Substitutions in a nanobody directed at a DUF3168 domain-containing protein

The target was a DUF3168 domain-containing protein, possibly a single domain of it. The site comprised helices and neighbouring loops, where hydrophobic side chains lay among acidic ones. All structures and binding effects were predicted, not measured, and may be mistaken.

Target sequence: MADIEAVLAPWLESRFDVFSASETPADLEDSLPMIRVERGGGGDGRFSLHPQVYVDVFAATADEARTLSNSVRDALVFLRGPVNGAVVREVRCDAGPSRQPWANETIYRRGATYTVSLRPA

Starting nanobody, 119 residues: QVQLQESGGGLVQAGGSLRLSCAASGITLSIHRVAWYRQTPGKQRERIAIILGGGLAFYVDSVKGRFTISRDDAKNTMYLQMNSLIPEDTAVYYCNLQEIISSGAEFFWGRGTQVTVSS

Predicted starting complex, target first:
Amino acid sequence: MADIEAVLAPWLESRFDVFSASETPADLEDSLPMIRVERGGGGDGRFSLHPQVYVDVFAATADEARTLSNSVRDALVFLRGPVNGAVVREVRCDAGPSRQPWANETIYRRGATYTVSLRPA
Amino acid sequence: QVQLQESGGGLVQAGGSLRLSCAASGITLSIHRVAWYRQTPGKQRERIAIILGGGLAFYVDSVKGRFTISRDDAKNTMYLQMNSLIPEDTAVYYCNLQEIISSGAEFFWGRGTQVTVSS
């Protein structure tokens, strides 16, 4: 099974010229805007061809977070083909970008949820 | 070695315009994230504009509609067009280049150029 975080984060970095990783960095305000890609925690730890992923956009302004998160959604839902060692068949947006709270009130967060369908290896 | 050099600052009357330039050497702007910051005495540097991949540019509210960030990859130079200037825009302006690394982003800074807007 492909590590969906390792598949998507580098693709998002290259597409948008933003830092993307599975965890926020210690000094997040110095990496804004940033995209976090986190595999959904609801799996049973078994191989899946339909991983769920959470994609958060962190930004310095509300408009930046909104615009970048919408652009990320648009790019992901049309993503098809080989990506960093995996082959993506389809990306479905399960929950569109919406504002989420963050402990540091100067940082704006918008989170979305996707299901990524992969071709078998 | 990376060097960033700002130019185009100076004294301008309120309502006027300036275009700041930032020439880069030792690094290629087209493969990096670029931004403009400004700083007034006693305050922290504020990112006022950033340009990302895919043609995305973002501005803080105080400059939106008045300032435009751009880059000319053939000249390895980025610009900040500043229109409708007001005295509150008085600051040292820094160009900033950001390299994405495994732990976040690494920042490279120019030396800064003073912009003074008279009322």

Residues were numbered sequentially along each chain, not by an antibody scheme. Each mutant was made from the running best, initially the starting nanobody, and compared with it. Substituted positions all belonged to the binder.

Mutant 1. Arginine 33 to glycine altered CDR1, where the arginine had packed on target Asp17 and hydrogen-bonded to the backbone of Leu32 and Pro33. Predicted recognition of the target improved, and the substitution was carried forward. Gly33 only grazed Asp17, but binder framework Arg71 gained a salt bridge to it. Removing the long side chain may have let the binder settle into this pairing.

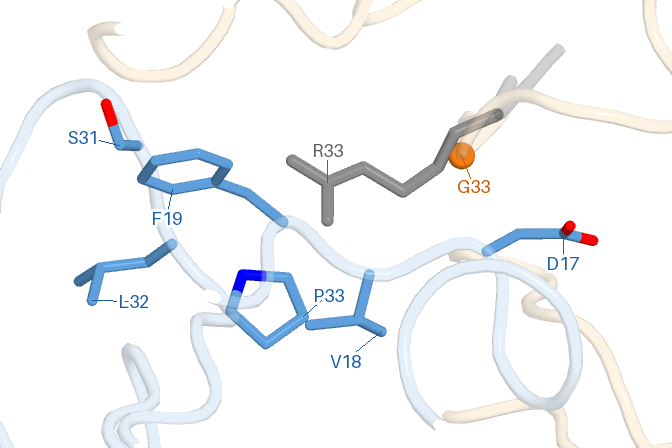
Arginine 33 to glycine near target Asp17, Leu32 and Pro33, with the old side chain gray, the new residue orange and target residues blue. Here and below, any dashes link polar atoms that lie close in one sampled model; the description keeps to bonds found in a majority of the models.

Mutant 2. Serine 103 to asparagine changed a CDR3 residue that had lightly touched target Phe19 and Pro25. Modelled in complex, the variant seemed about equal to the running best and was not retained. Asn103 also brushed target Asp27, while binder Phe58 lost its packing on target Leu68. Exchanging small polar residues at this margin apparently mattered little.

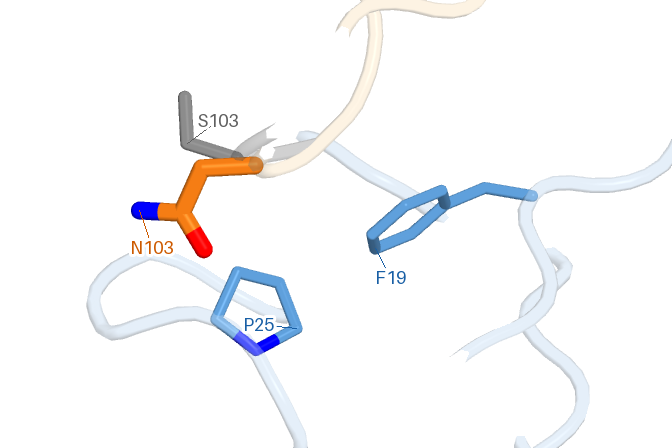
Serine 103 to asparagine, with target Phe19 and Pro25.

Mutant 3. Alanine 105 to valine enlarged a CDR3 side chain that had barely reached target Asp30 and Ser31. The substitution was predicted to favor binding and joined Gly33 in the running best. Val105 packed on target Phe19 and Ser31, suggesting that its branched hydrophobic group filled space that alanine had left open.

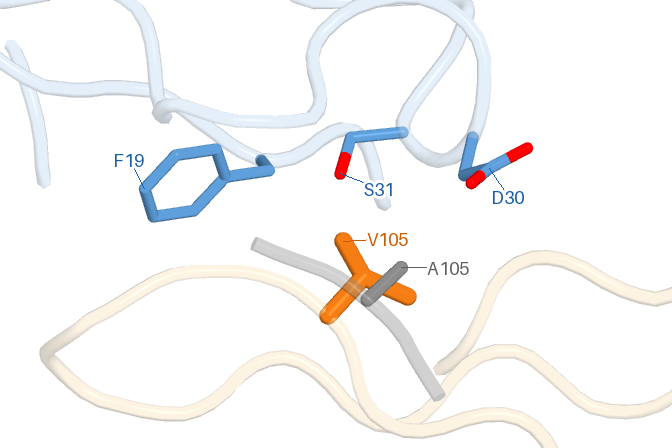
Alanine 105 to valine, with target Phe19, Asp30 and Ser31.

Mutant 4. Histidine 32 to arginine replaced a CDR1 residue in marginal contact with target Asp17. Swapping in arginine left predicted binding about the same, and histidine stayed. Arg32 remained just as peripheral and formed no salt bridge, so a positive charge merely near the acid seemed insufficient.

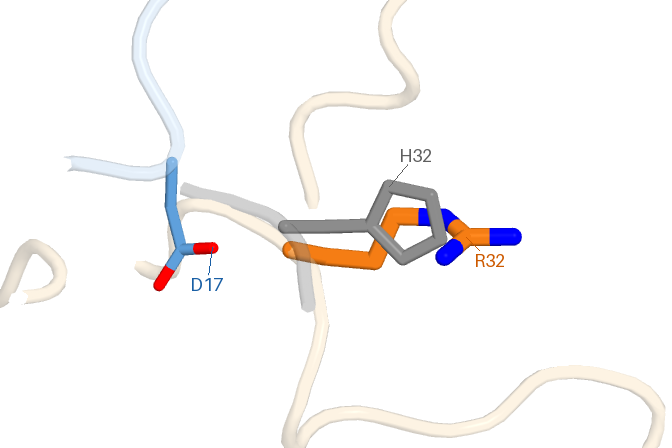
Histidine 32 to arginine, with target Asp17.

Mutant 5. Leucine 56 to phenylalanine altered CDR2, where the leucine had packed on target Phe16 and Ser71. Predicted recognition was far poorer than in the running best, which stood. The variant could not be placed reliably on the target. The larger, rigid ring may have fitted poorly where leucine had rested.

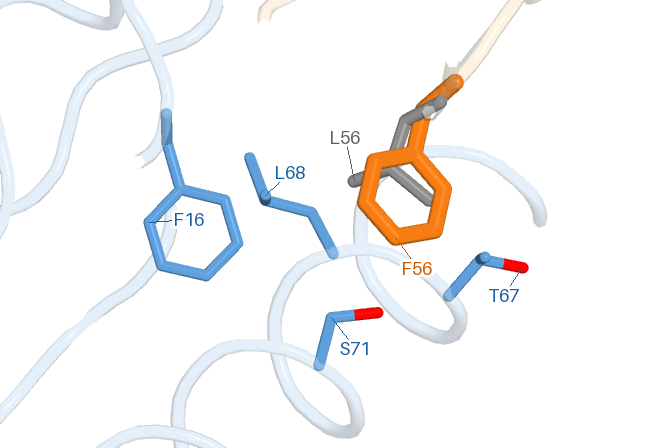
Leucine 56 to phenylalanine, with target Phe16, Thr67, Leu68 and Ser71.

Mutant 6. Glycine 104 to tryptophan added a large ring at a CDR3 position that had grazed target Phe19. The modelled variant appeared to be a weaker binder and was dropped. Trp104 still only grazed Phe19, and binder Ile100 lost its packing on target Asp17. The side chain may have disturbed the loop without adding useful contact.

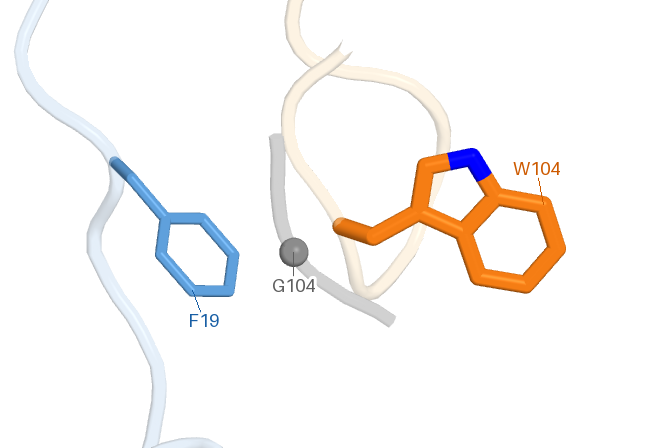
Glycine 104 to tryptophan, with target Phe19.

Mutant 7. Glycine 104 to tyrosine placed a different aromatic residue at that light contact with target Phe19. This was computed to be unfavorable for binding, and glycine remained. Tyr104 scarcely touched Phe19, Ile100 again lost Asp17, and a backbone hydrogen bond between binder Gly54 and target Arg15 disappeared. The loop possibly needed glycine's small size or backbone freedom.

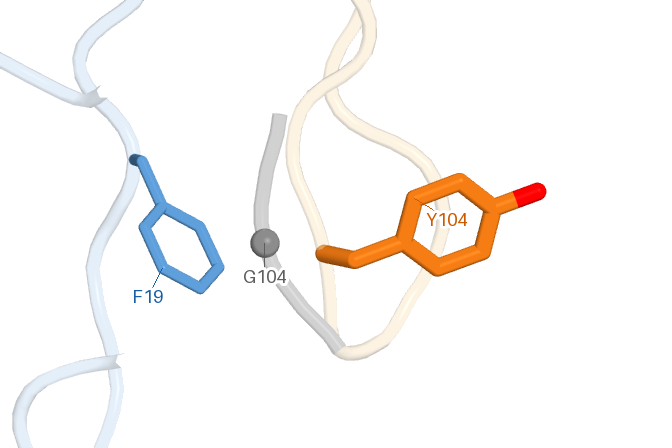
Glycine 104 to tyrosine, with target Phe19.

Mutant 8. Phenylalanine 58 to arginine replaced a CDR2 ring that had packed on target Glu64 and Thr67. Introducing arginine left a much weaker predicted binder, which was discarded. No dependable binding arrangement emerged. Despite the acidic residues nearby, a flexible positive side chain apparently could not replace a flat ring lying against the helix.

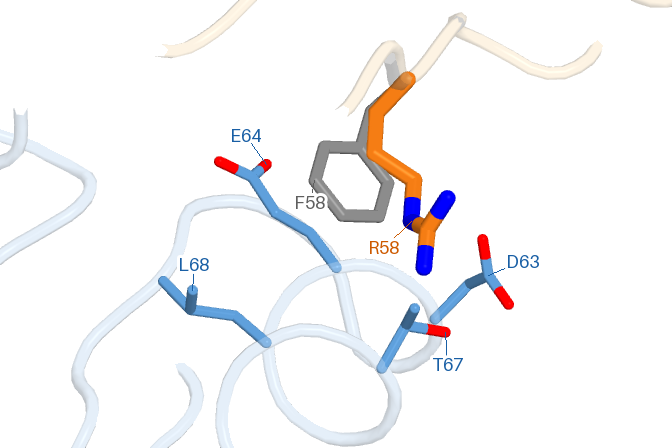
Phenylalanine 58 to arginine, overlaid on the earlier design's pose, with target Asp63, Glu64, Thr67 and Leu68.

Mutant 9. Glycine 104 to methionine put a flexible hydrophobic chain where glycine had skimmed target Phe19. Predicted recognition fell far below that of the running best, which was kept. Met104 made no stable target contact, and the Gly54–Arg15 and Ile100–Asp17 contacts between binder and target were again lost. All three replacements thus pointed to a need for glycine, although the contacts did not explain why methionine fared worst.

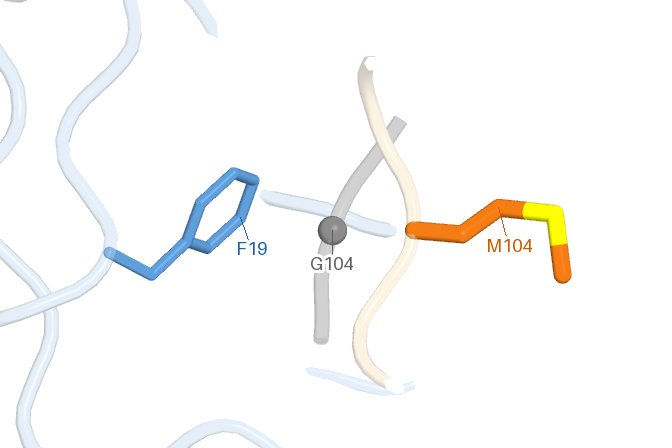
Glycine 104 to methionine, with target Phe19.

Mutant 10. Serine 30 to glycine removed a CDR1 side chain that had barely met target Asp17. In the model, the variant seemed a far weaker binder, and it was set aside. Its placement on the target was uncertain. So slight a contact did not explain the loss, though glycine may have loosened the loop.

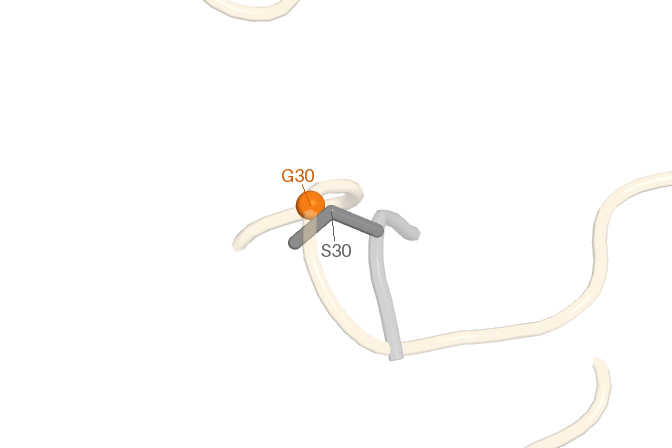
Serine 30 to glycine, with no target residue close enough to be drawn.

Mutant 11. Leucine 52 to tryptophan enlarged a CDR2 residue that had packed on target Val18 and Pro33. The substitution was predicted to be strongly unfavorable and was not adopted. No convincing complex was obtained. This hydrophobic patch probably required a close fit, which the bulky indole could not provide.

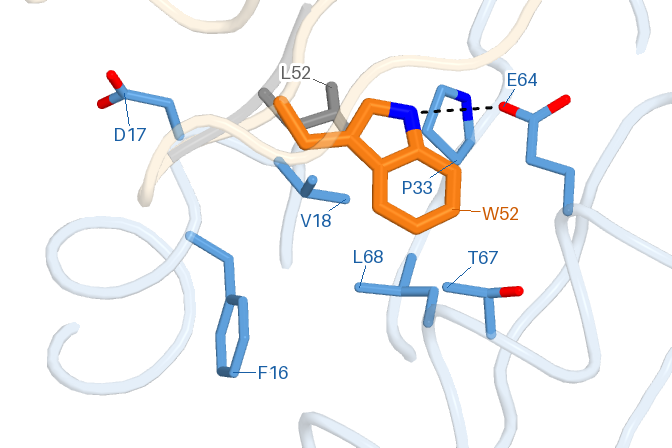
Leucine 52 to tryptophan, with target Phe16, Val18, Pro33 and their neighbours.

Mutant 12. Glycine 53 to aspartate changed a CDR2 residue whose backbone had hydrogen-bonded to target Asp17 and to the backbone of Phe16. With aspartate swapped in, expected binding was much weaker, so glycine stayed. The variant had no reliable position on the target. The new side chain may have obstructed the close backbone approach and repelled Asp17.

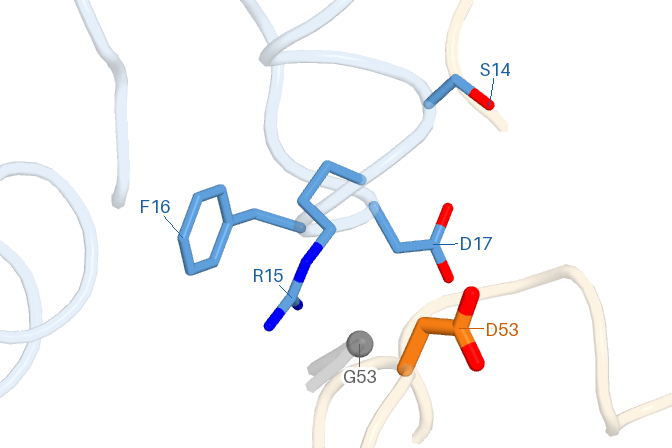
Glycine 53 to aspartate, with target Ser14, Arg15, Phe16 and Asp17.

Mutant 13. Phenylalanine 58 to leucine put an aliphatic group in place of the ring on target Glu64 and Thr67. Predicted recognition was far poorer, and the running best was unchanged. Leu58 kept both contacts, but binder Leu52 lost target Pro33, Gly54 lost its bond to target Arg15, and Arg71 lost its salt bridge to target Asp17. Together with the arginine mutant, this suggested that the ring helped orient the wider interface.

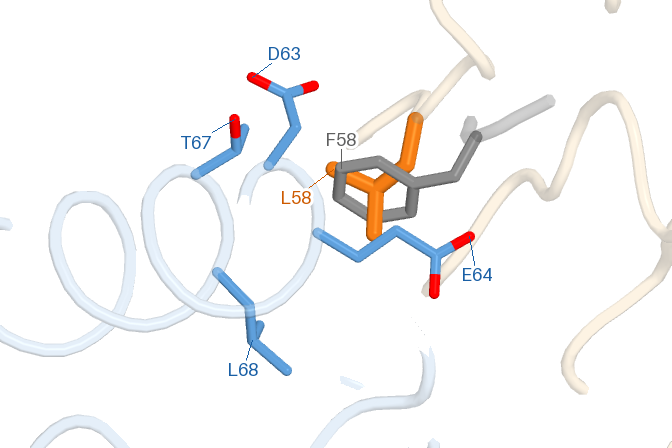
Phenylalanine 58 to leucine, with target Asp63, Glu64, Thr67 and Leu68.

Mutant 14. Leucine 52 to serine put a small polar residue where leucine had packed on target Val18 and Pro33. The modelled variant looked much weaker as a binder and was not kept. It could not be positioned with confidence. Serine presumably left the hydrophobic patch poorly covered.

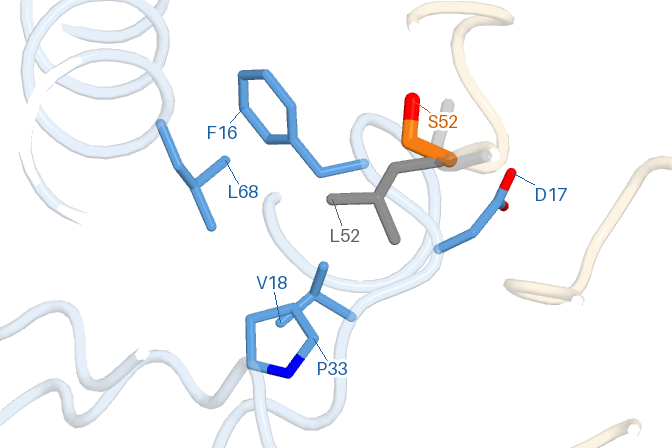
Leucine 52 to serine, overlaid on the earlier design's pose, with target Phe16, Val18 and Pro33.

Mutant 15. Phenylalanine 107 to histidine altered a CDR3 ring that had packed on target Asp30. The substitution was computed to be favorable for binding and was carried forward. His107 hydrogen-bonded to the Asp30 backbone, although binder Val105 lost target Phe19 and the bond from binder Gly54 to target Arg15 disappeared. A polar ring probably suited this acidic stretch well enough to outweigh those losses.

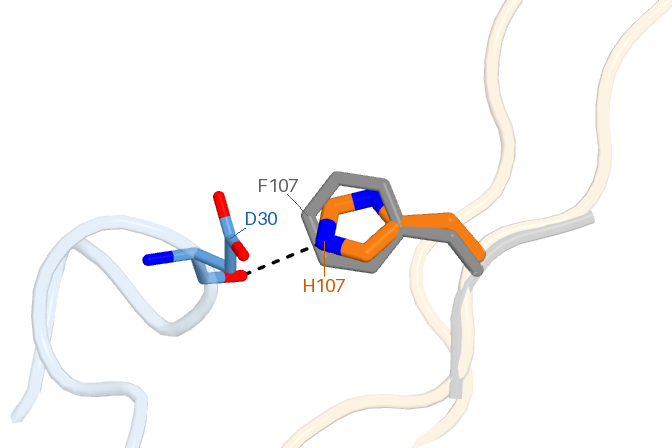
Phenylalanine 107 to histidine, with target Asp30.

Mutant 16. Leucine 52 to aspartate introduced a charge where leucine had contacted target Val18 and Pro33. Swapping in aspartate gave a far weaker predicted binder, and leucine was retained. Again, no trustworthy complex emerged. Burying a carboxylate on a nonpolar patch was probably costly, and the three replacements together implied that both size and hydrophobicity mattered here.

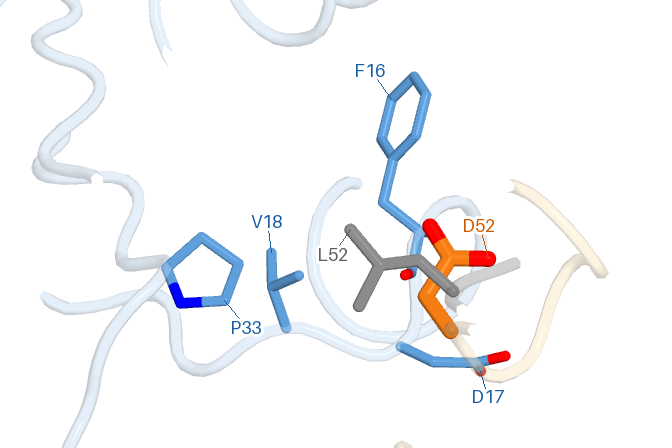
Leucine 52 to aspartate, overlaid on the earlier design's pose, with target Asp17, Val18 and Pro33.

The overall best was mutant 15, combining arginine 33 to glycine, alanine 105 to valine and phenylalanine 107 to histidine. It was predicted to bind far better than the starting nanobody, with moderate confidence in the modelled interface.

Final sequence: QVQLQESGGGLVQAGGSLRLSCAASGITLSIHGVAWYRQTPGKQRERIAIILGGGLAFYVDSVKGRFTISRDDAKNTMYLQMNSLIPEDTAVYYCNLQEIISSGVEHFWGRGTQVTVSS

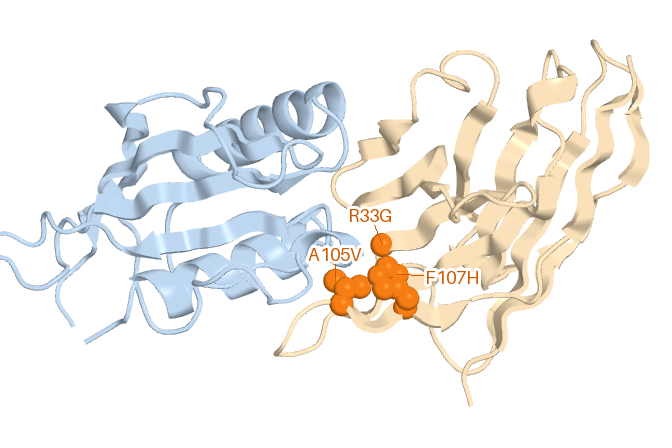
The final complex, with the target pale blue, the binder pale orange and side chains differing from the start shown as orange spheres.

The predictions favored a closely fitted CDR2: leucine at 52 on target Val18 and Pro33, glycine at 53 for backbone bonds to Phe16 and Asp17, leucine at 56 on Phe16, and phenylalanine at 58 on Glu64 and Thr67. Binder Arg47, Lys64 and Arg71 paired with target Glu64, Asp63 and Asp17, respectively, and binder Ile100 packed on Glu13 and Asp17 to Phe19, although these four positions were never varied.

Around this core, the predictions favored glycine over arginine at binder position 33, a modest hydrophobic group at 105 against target Ser31, and a hydrogen-bonding ring at 107 facing Asp30. The exchanges at 32 and 103 made little difference. The changes to avoid, by these predictions, were larger rings at 52 or 56, polar or charged residues at 52, an acid at 53, loss of the ring at 58, glycine at 30 and bulky side chains at 104.